# Designing a minibinder against a Lentzea glycosyl hydrolase

The target is domain 2 of a family 20 glycosyl hydrolase from Lentzea.

Target sequence: MAVRRHDKEPRRRTGQFLLCKGMDIRTIGNAGEAAKLLRRHVHEETGIVLGNSPDGVVMVTHEPAMRGLGEDGYALLVSPNAIMLRAATPAGLLHGVEQLRRLLSPGGRVPAVDLTHLTAPAVAPAWM

Starting binder, 63 residues: MTFEEVLSILRKKVKELKKQGMEKSDIFSEAVKLFHSLKEKYNLNINDRKIDARILWFTFIEQ

Predicted structure:
Amino acid sequence: MAVRRHDKEPRRRTGQFLLCKGMDIRTIGNAGEAAKLLRRHVHEETGIVLGNSPDGVVMVTHEPAMRGLGEDGYALLVSPNAIMLRAATPAGLLHGVEQLRRLLSPGGRVPAVDLTHLTAPAVAPAWM
Amino acid sequence: MTFEEVLSILRKKVKELKKQGMEKSDIFSEAVKLFHSLKEKYNLNINDRKIDARILWFTFIEQ
């Protein structure tokens, strides 16, 4: 039982997500910088220009309530049909976008994963 | 059966499974299974990617 982690090993899920022409990014909260960076990365690696839409299947979500991830932490879920990147801060989203770039193949494929990156120091665990 | 009717069914299922205390990744898998069952039963022509994104939203974002 893990009480706290700096990084979790990604869980490999079955399948891959394929980035396709005509796909859009959906943003929630203060996620604009992360979405811009993600769009640039995808264009650089694949030539695909992702758009913006409230129905986008690539979701970039700023969720301040996710305090447990820490200042630079994020959660990245990739299924064969959708991507969801979540973080408590814009900085955490940027780190998640960089992780997504590392997973991105030149053919536009991203392996399905369920991964959480914890970056803040834990509350002093000496008493826990 | 329309896109909105499918979403209503899936959203209701997700809420039901949450009440049962099911772990969220399992909820997502069950909702996807239900969608494909409906798709086959009613011969639906609905965009799978849009449905999956909505199931993710219902599961991980909605209360």
């Amino acid at each position: 039982m893990a009480v706290r982690r700096h990084d979790k090993e990604p869980r490999r899920r079955t399948g891959q997500f394929l980035l396709c022409k005509g796909m859009d990014i959906r943003t929630i909260g203060n996620a604009g910088e992360a979405a811009k960076l993600l769009r640039r990365h995808v264009h650089e690696e694949t030539g695909i220009v992702l758009g913006n839409s409230p129905d986008g299947v690539v979701m970039v979500t700023h969720e301040p309530a996710m305090r447990g991830l820490g200042e630079d932490g994020y959660a990245l879920l990739v299924s064969p049909n959708a991507i969801m990147l979540r973080a408590a801060t814009p900085a955490g989203l940027l780190h998640g976008v960089e992780q997504l770039r590392r997973l991105l193949s030149p053919g536009g494929r991203v392996p399905a994963v369920d991964l959480t990156h914890l970056t803040a120091p834990a509350v002093a665990p000496a008493w826990m | 059966m329309t896109f909105e009717e499918v979403l209503s069914i899936l959203r209701k299922k997700v809420k039901e499974l949450k009440k049962q205390g099911m772990e969220k990744s399992d909820i997502f898998s069950e909702a996807v299974k239900l969608f494909h069952s409906l798709k086959e039963k009613y011969n639906l022509n609905i965009n799978d990617r849009k449905i999956d994104a909505r199931i993710l939203w219902f599961t991980f974002i909605e209360q």

The site combines target strands, which carry Met59, Leu77, Ala82, Met84, Arg86 and Asp114, with loops bearing Arg13, Met23, Asp55 and Asn81. Nothing here is tested at the bench: structures and binding effects alike are model predictions. Each variant makes one swap in the binder and is compared with the running best, initially the starting design.

## Helix 3 and the target's strands

A53S changes an alanine in helix 3 whose partners are unknown, as the starting design cannot be placed reliably on the target. If A53S goes ahead, the starting design is predicted to be far outperformed, so this variant becomes the running best. Ser53 rests against the target's Asp55. A small polar group may suit that acidic loop, though no hydrogen bond appears.

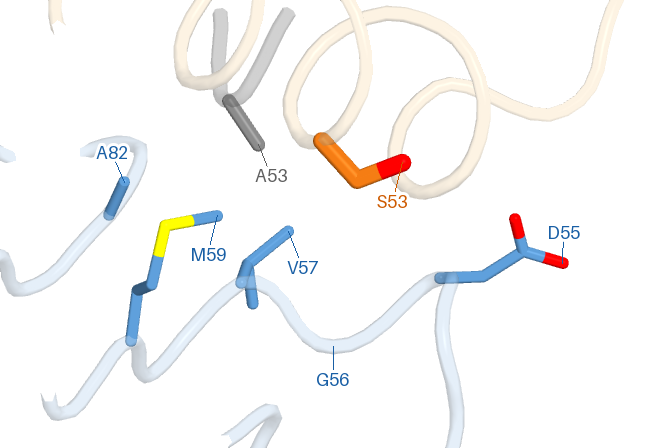
A53S near target Asp55 and Val57, with the old side chain gray, the new one orange and target residues blue. Here and below, any dashes link polar atoms that lie close in one sampled model; the discussion ignores those that don't recur across predictions.

W57I replaces a tryptophan lying against the target's Arg26 and Ile28. Should it be adopted, the target is expected to be held more weakly, so Trp57 stays. Ile57 touches target Met59 instead, and the binder shifts. Its Arg49 and Ser53 find new contacts, but Ser25 leaves target Leu77, and Phe28 leaves target Asn81 and Ala82. Those losses probably outweigh the gains.

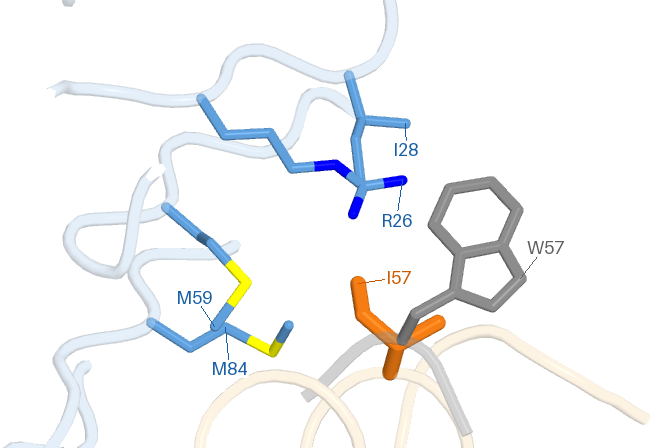
W57I with target Arg26, Ile28 and Met59.

F60Y adds a hydroxyl to a ring that sits on the target's Leu77, Met84 and Arg86. In the model, the swap renders the binder far less sticky, and it is dropped. No dependable pose remains, perhaps because this largely greasy patch has no place for a polar tip.

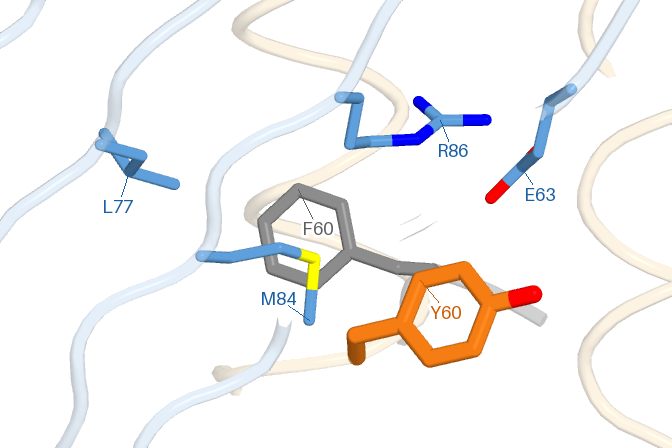
F60Y with target Leu77, Met84 and Arg86.

## Helix 2 and the Arg86 region

K24L replaces a lysine close to the target's similarly positive Arg86. With this swap, the running best is predicted to be outperformed, and Leu24 is carried forward. The leucine only grazes Arg86, so the gain likely comes from relieving repulsion.

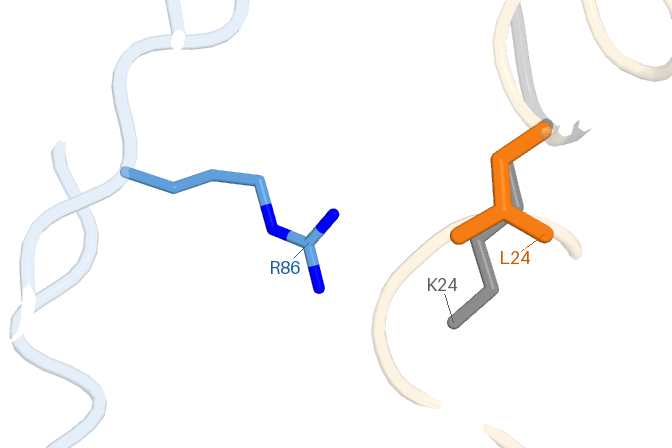
K24L beside target Arg86.

F28L changes the ring that covers the target's Ser79, Asn81 and Ala82. Should it be adopted, the computed hold on the target is far weaker, so Phe28 stays. Leu28 touches target Leu77 instead, and binder Asp26 loses its salt bridge to target Arg11. Leucine seems to lack the breadth to span the original patch.

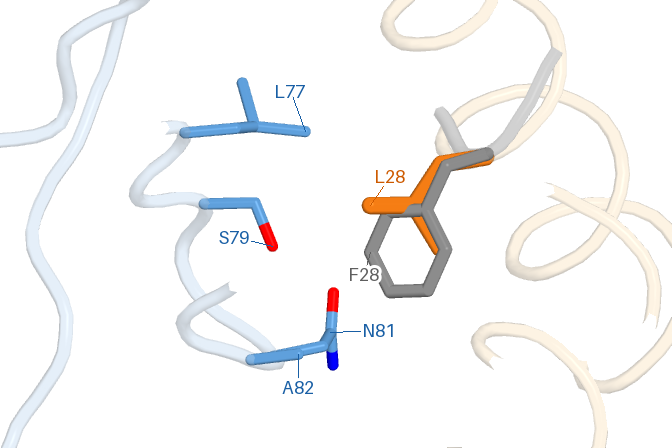
F28L with target Leu77, Ser79, Asn81 and Ala82.

F60A removes the ring resting on the target's Leu77, Met84 and Arg86. The swap leaves the binder much less sticky in the prediction and is discarded. The model can no longer settle on a placement, presumably because a methyl group leaves this patch uncovered.

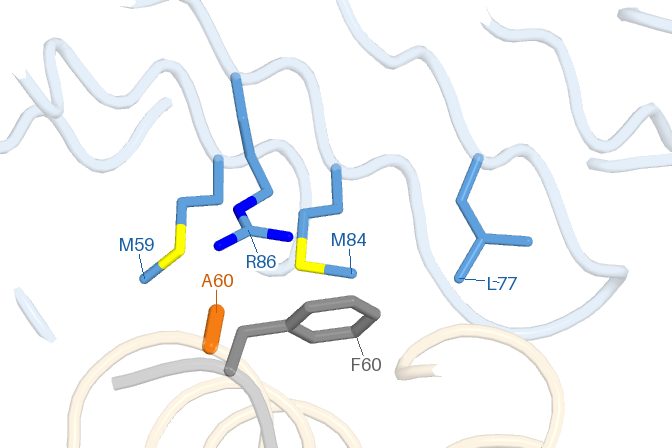
F60A with target Leu77, Met84 and Arg86.

## Along the edges of the site

R49Y replaces a helix 3 arginine that leans on the target's Met23. If it goes ahead, the running best is predicted to remain by far the better binder, so Arg49 stays. Tyr49 keeps the Met23 contact, adds target Val57 and hydrogen bonds to the backbone of target Asp24. These contacts do not explain the drop, though losing a positive charge near target aspartates may matter.

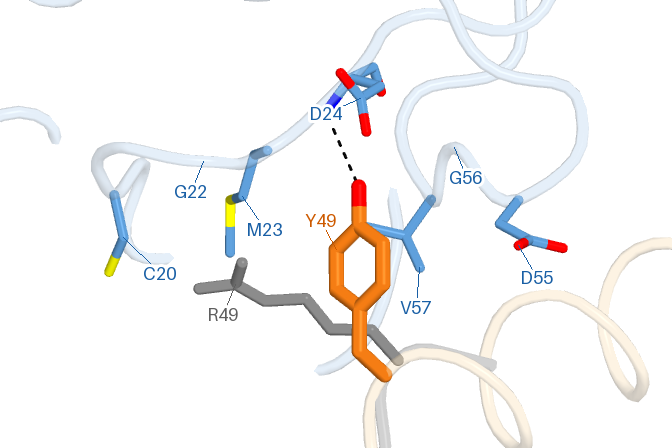
R49Y with target Met23, Asp24 and Val57.

S25T adds a methyl to a helix 2 serine that hydrogen bonds to the target's Arg13 and Asp114 and touches its Leu77. With threonine, the modelled grip is far weaker, and the swap is rejected. Thr25 retains Asp114 and Leu77 but loses the Arg13 bond. Salt bridges also vanish, from binder Glu23 to target Arg11 and from binder Asp26 to target Arg11 and Arg13. The branch probably disturbs a closely fitted polar network.

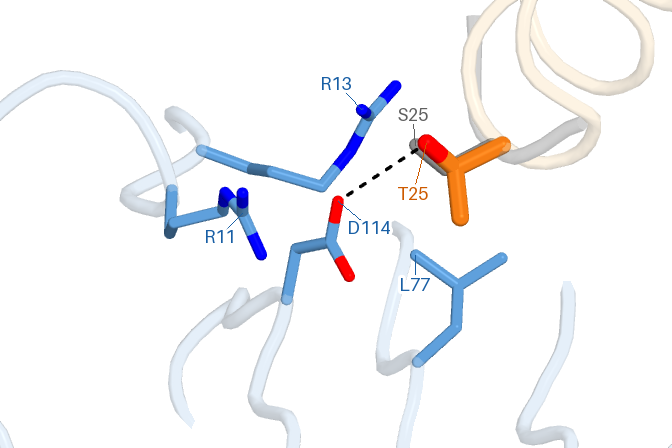
S25T with target Arg11, Arg13, Leu77 and Asp114.

## Helix 3 at Met84 and Asp55

F60M puts a flexible chain in place of the ring on the target's Leu77, Met84 and Arg86. It renders the binder far less sticky in the model and is set aside. Again the pose becomes uncertain. Taken with tyrosine and alanine, this suggests that the patch needs a flat, wholly nonpolar ring.

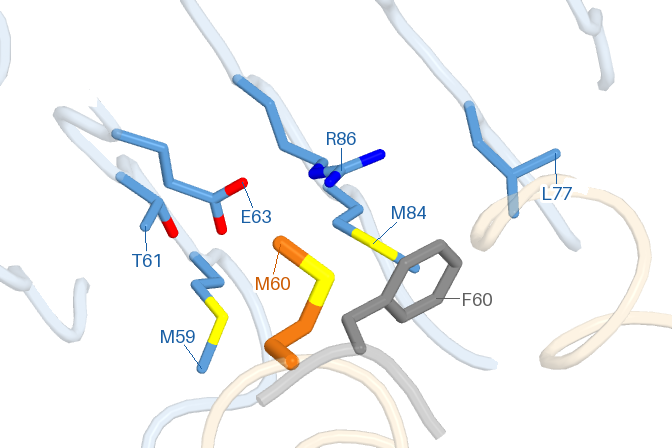
F60M with target Leu77, Met84 and Arg86.

S53A takes the hydroxyl off the serine beside the target's Asp55. If it goes ahead, the running best is expected to be much the stronger binder, so Ser53 stays. Ala53 still touches Asp55, leaving the contacts uninformative, but the result agrees with the earlier benefit of serine.

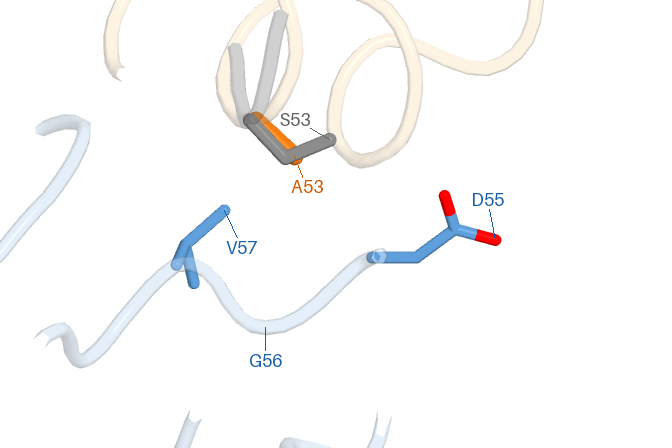
S53A with target Asp55, Gly56 and Val57.

S53T keeps the hydroxyl next to the target's Asp55 and adds a methyl. Should it be adopted, the target is predicted to be held far more weakly, and it is not kept. The variant has no trustworthy pose. The position appears to need both a hydroxyl and a small, unbranched shape.

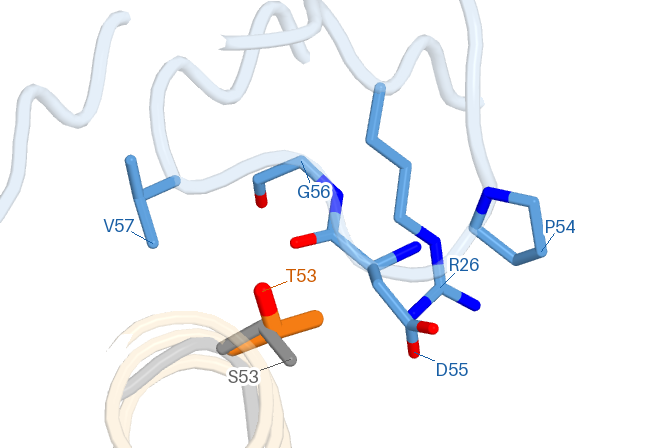
S53T laid onto the earlier design's pose, with target Pro54, Asp55 and Val57.

## The binder's loop and the far end of helix 3

E23L replaces a loop glutamate that forms a salt bridge with the target's Arg11 but also lies near its negative Asp114. The swap makes the binder less sticky in the model, so Glu23 stays. Leu23 only brushes Arg11, while binder Ser29 gains a hydrogen bond to target Arg13. The lost salt bridge seems to cost more than that bond and the reduced repulsion return.

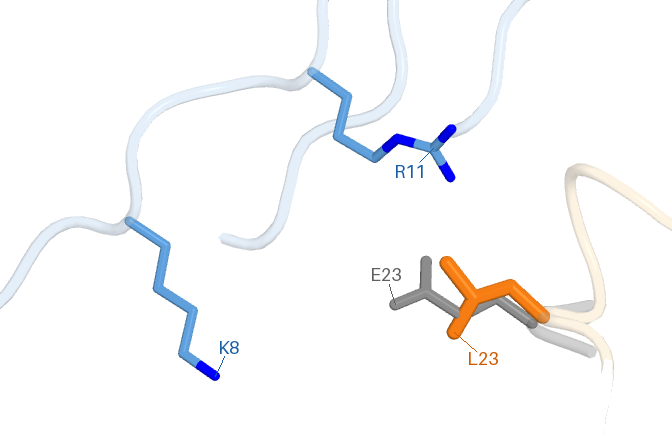
E23L with target Lys8 and Arg11.

W57I comes up again, now alongside Leu24, with the tryptophan still against the target's Arg26 and Ile28. This time the running best is predicted to be outperformed, and Ile57 is carried forward. It meets target Met59, which binder Ile61 no longer touches, and the helix 2 contacts lost earlier survive. Isoleucine may suit Met59 provided the rest of the binder stays seated. Only K24L separates the two backgrounds, so a swap's effect can evidently depend on a distant residue.

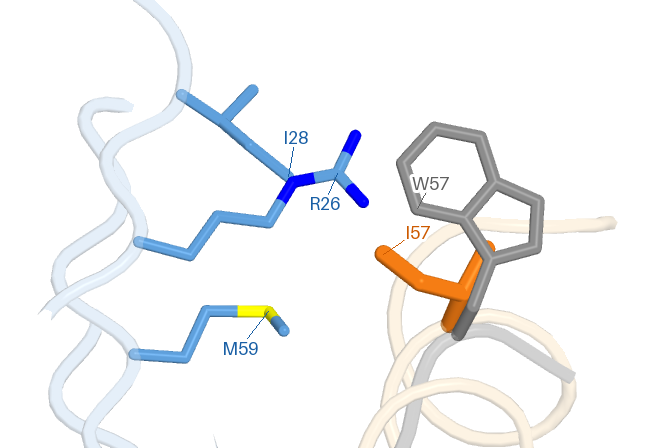
W57I with target Arg26, Ile28 and Met59.

## Around Asn81 and Ala82

V32L lengthens a helix 2 valine that touches the target's Asn81. Should it be adopted, the expected hold is far weaker, so Val32 stays. The binder can no longer be positioned with confidence, possibly because leucine crowds the Asn81 loop.

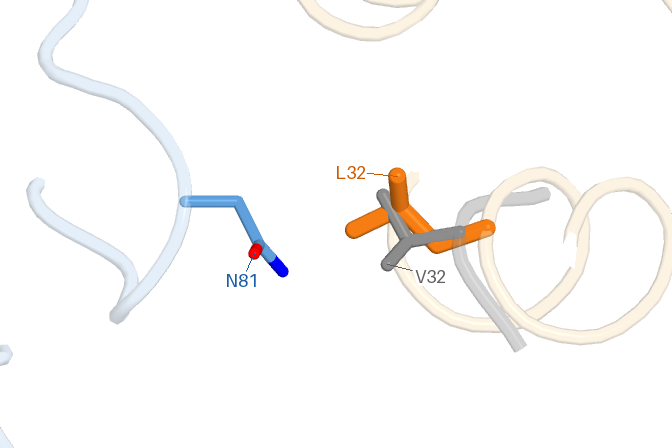
V32L beside target Asn81.

D52Y replaces a helix 3 aspartate that also touches the target's Asn81. The swap renders the binder stickier in the prediction and joins the running best. Tyr52 both lies against Asn81 and hydrogen bonds to it, and the backbone of binder Phe60 gains a hydrogen bond to target Arg86. These bonds likely outweigh two losses: binder Lys50's salt bridge to target Asp55, and binder Leu56's contact with target Val57.

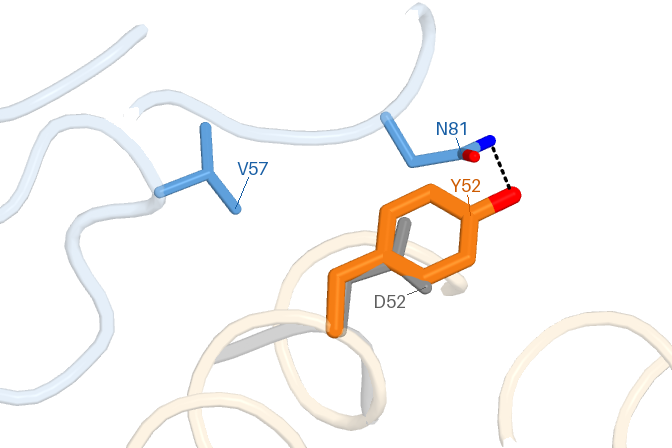
D52Y with target Val57 and Asn81.

L56Y enlarges a leucine nestled among the target's Met59, Ala82 and Met84. If it goes ahead, the running best is predicted to stay far ahead, so Leu56 remains. Tyr56 keeps both methionines, reaches target Arg86 and hydrogen bonds to target Thr61, but leaves Ala82. Binder Ser53 gains hydrogen bonds to target Arg26 and the Pro54 backbone, while binder Phe28 trades target Ser79, Asn81 and Ala82 for Met84. The bulkier ring seems to unseat Phe28.

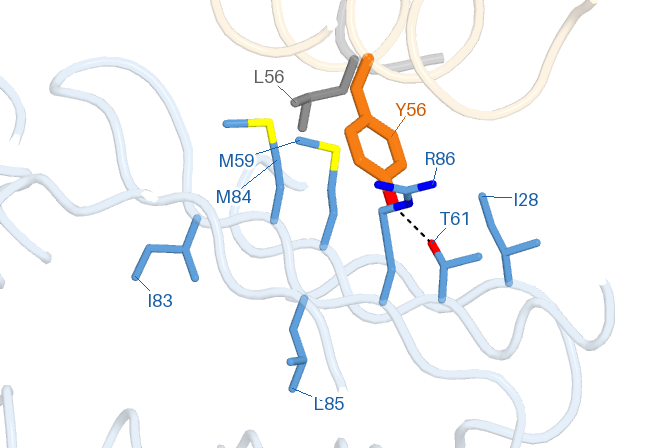
L56Y with target Met59, Thr61, Met84 and Arg86.

L56V shortens the same leucine between the target's Met59, Ala82 and Met84. With valine, the modelled grip is much weaker, and the swap is dropped. Val56 still meets both methionines, but neither it nor binder Phe28 touches Ala82. Tyrosine loses those contacts too, suggesting that leucine's shape keeps both helices seated there.

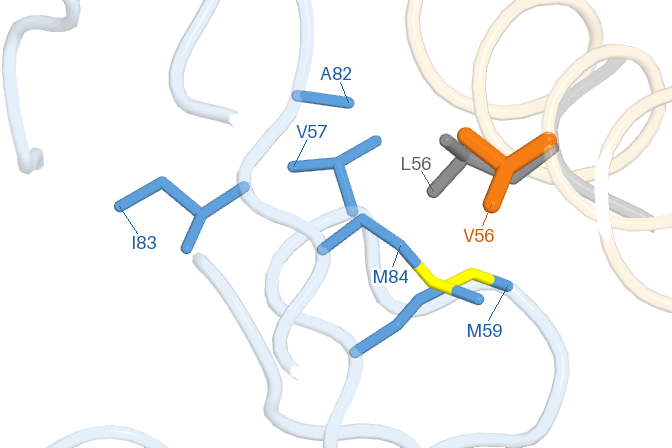
L56V with target Met59, Ala82 and Met84.

## What the target wants

The overall best design carries K24L/D52Y/S53A reversed to serine, that is, K24L/D52Y/A53S/W57I relative to the start. It has a confidently modelled interface and is predicted to bind far better than the starting design.

Final sequence: MTFEEVLSILRKKVKELKKQGMELSDIFSEAVKLFHSLKEKYNLNINDRKIYSRILIFTFIEQ

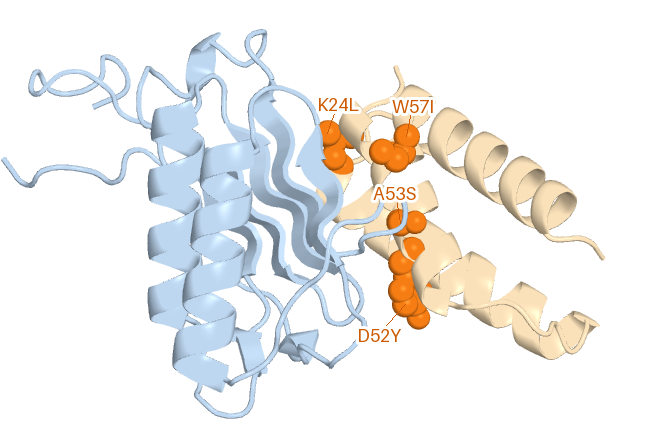
The final complex, with the target pale blue, the binder pale orange and side chains that differ from the start as orange spheres.

The predictions favor a closely fitted nonpolar core: binder Phe60 on target Leu77, Met84 and Arg86, Leu56 among target Met59, Ala82 and Met84, and Phe28 across target Ser79, Asn81 and Ala82. Ile57 against target Met59 helps only in the background containing Leu24.

Around that core, they favor small serines at binder position 25, bonded to target Arg13 and Asp114, and position 53, beside target Asp55. The target's Asn81 is best met by a compact valine at 32 and a hydrogen-bonding tyrosine at 52. Binder Glu23 and Arg49 are better kept than replaced with the uncharged residues tried.

The predictions argue against a positive charge at binder position 24, near target Arg86, against branching either serine, and against resizing the core side chains, even when doing so adds contacts.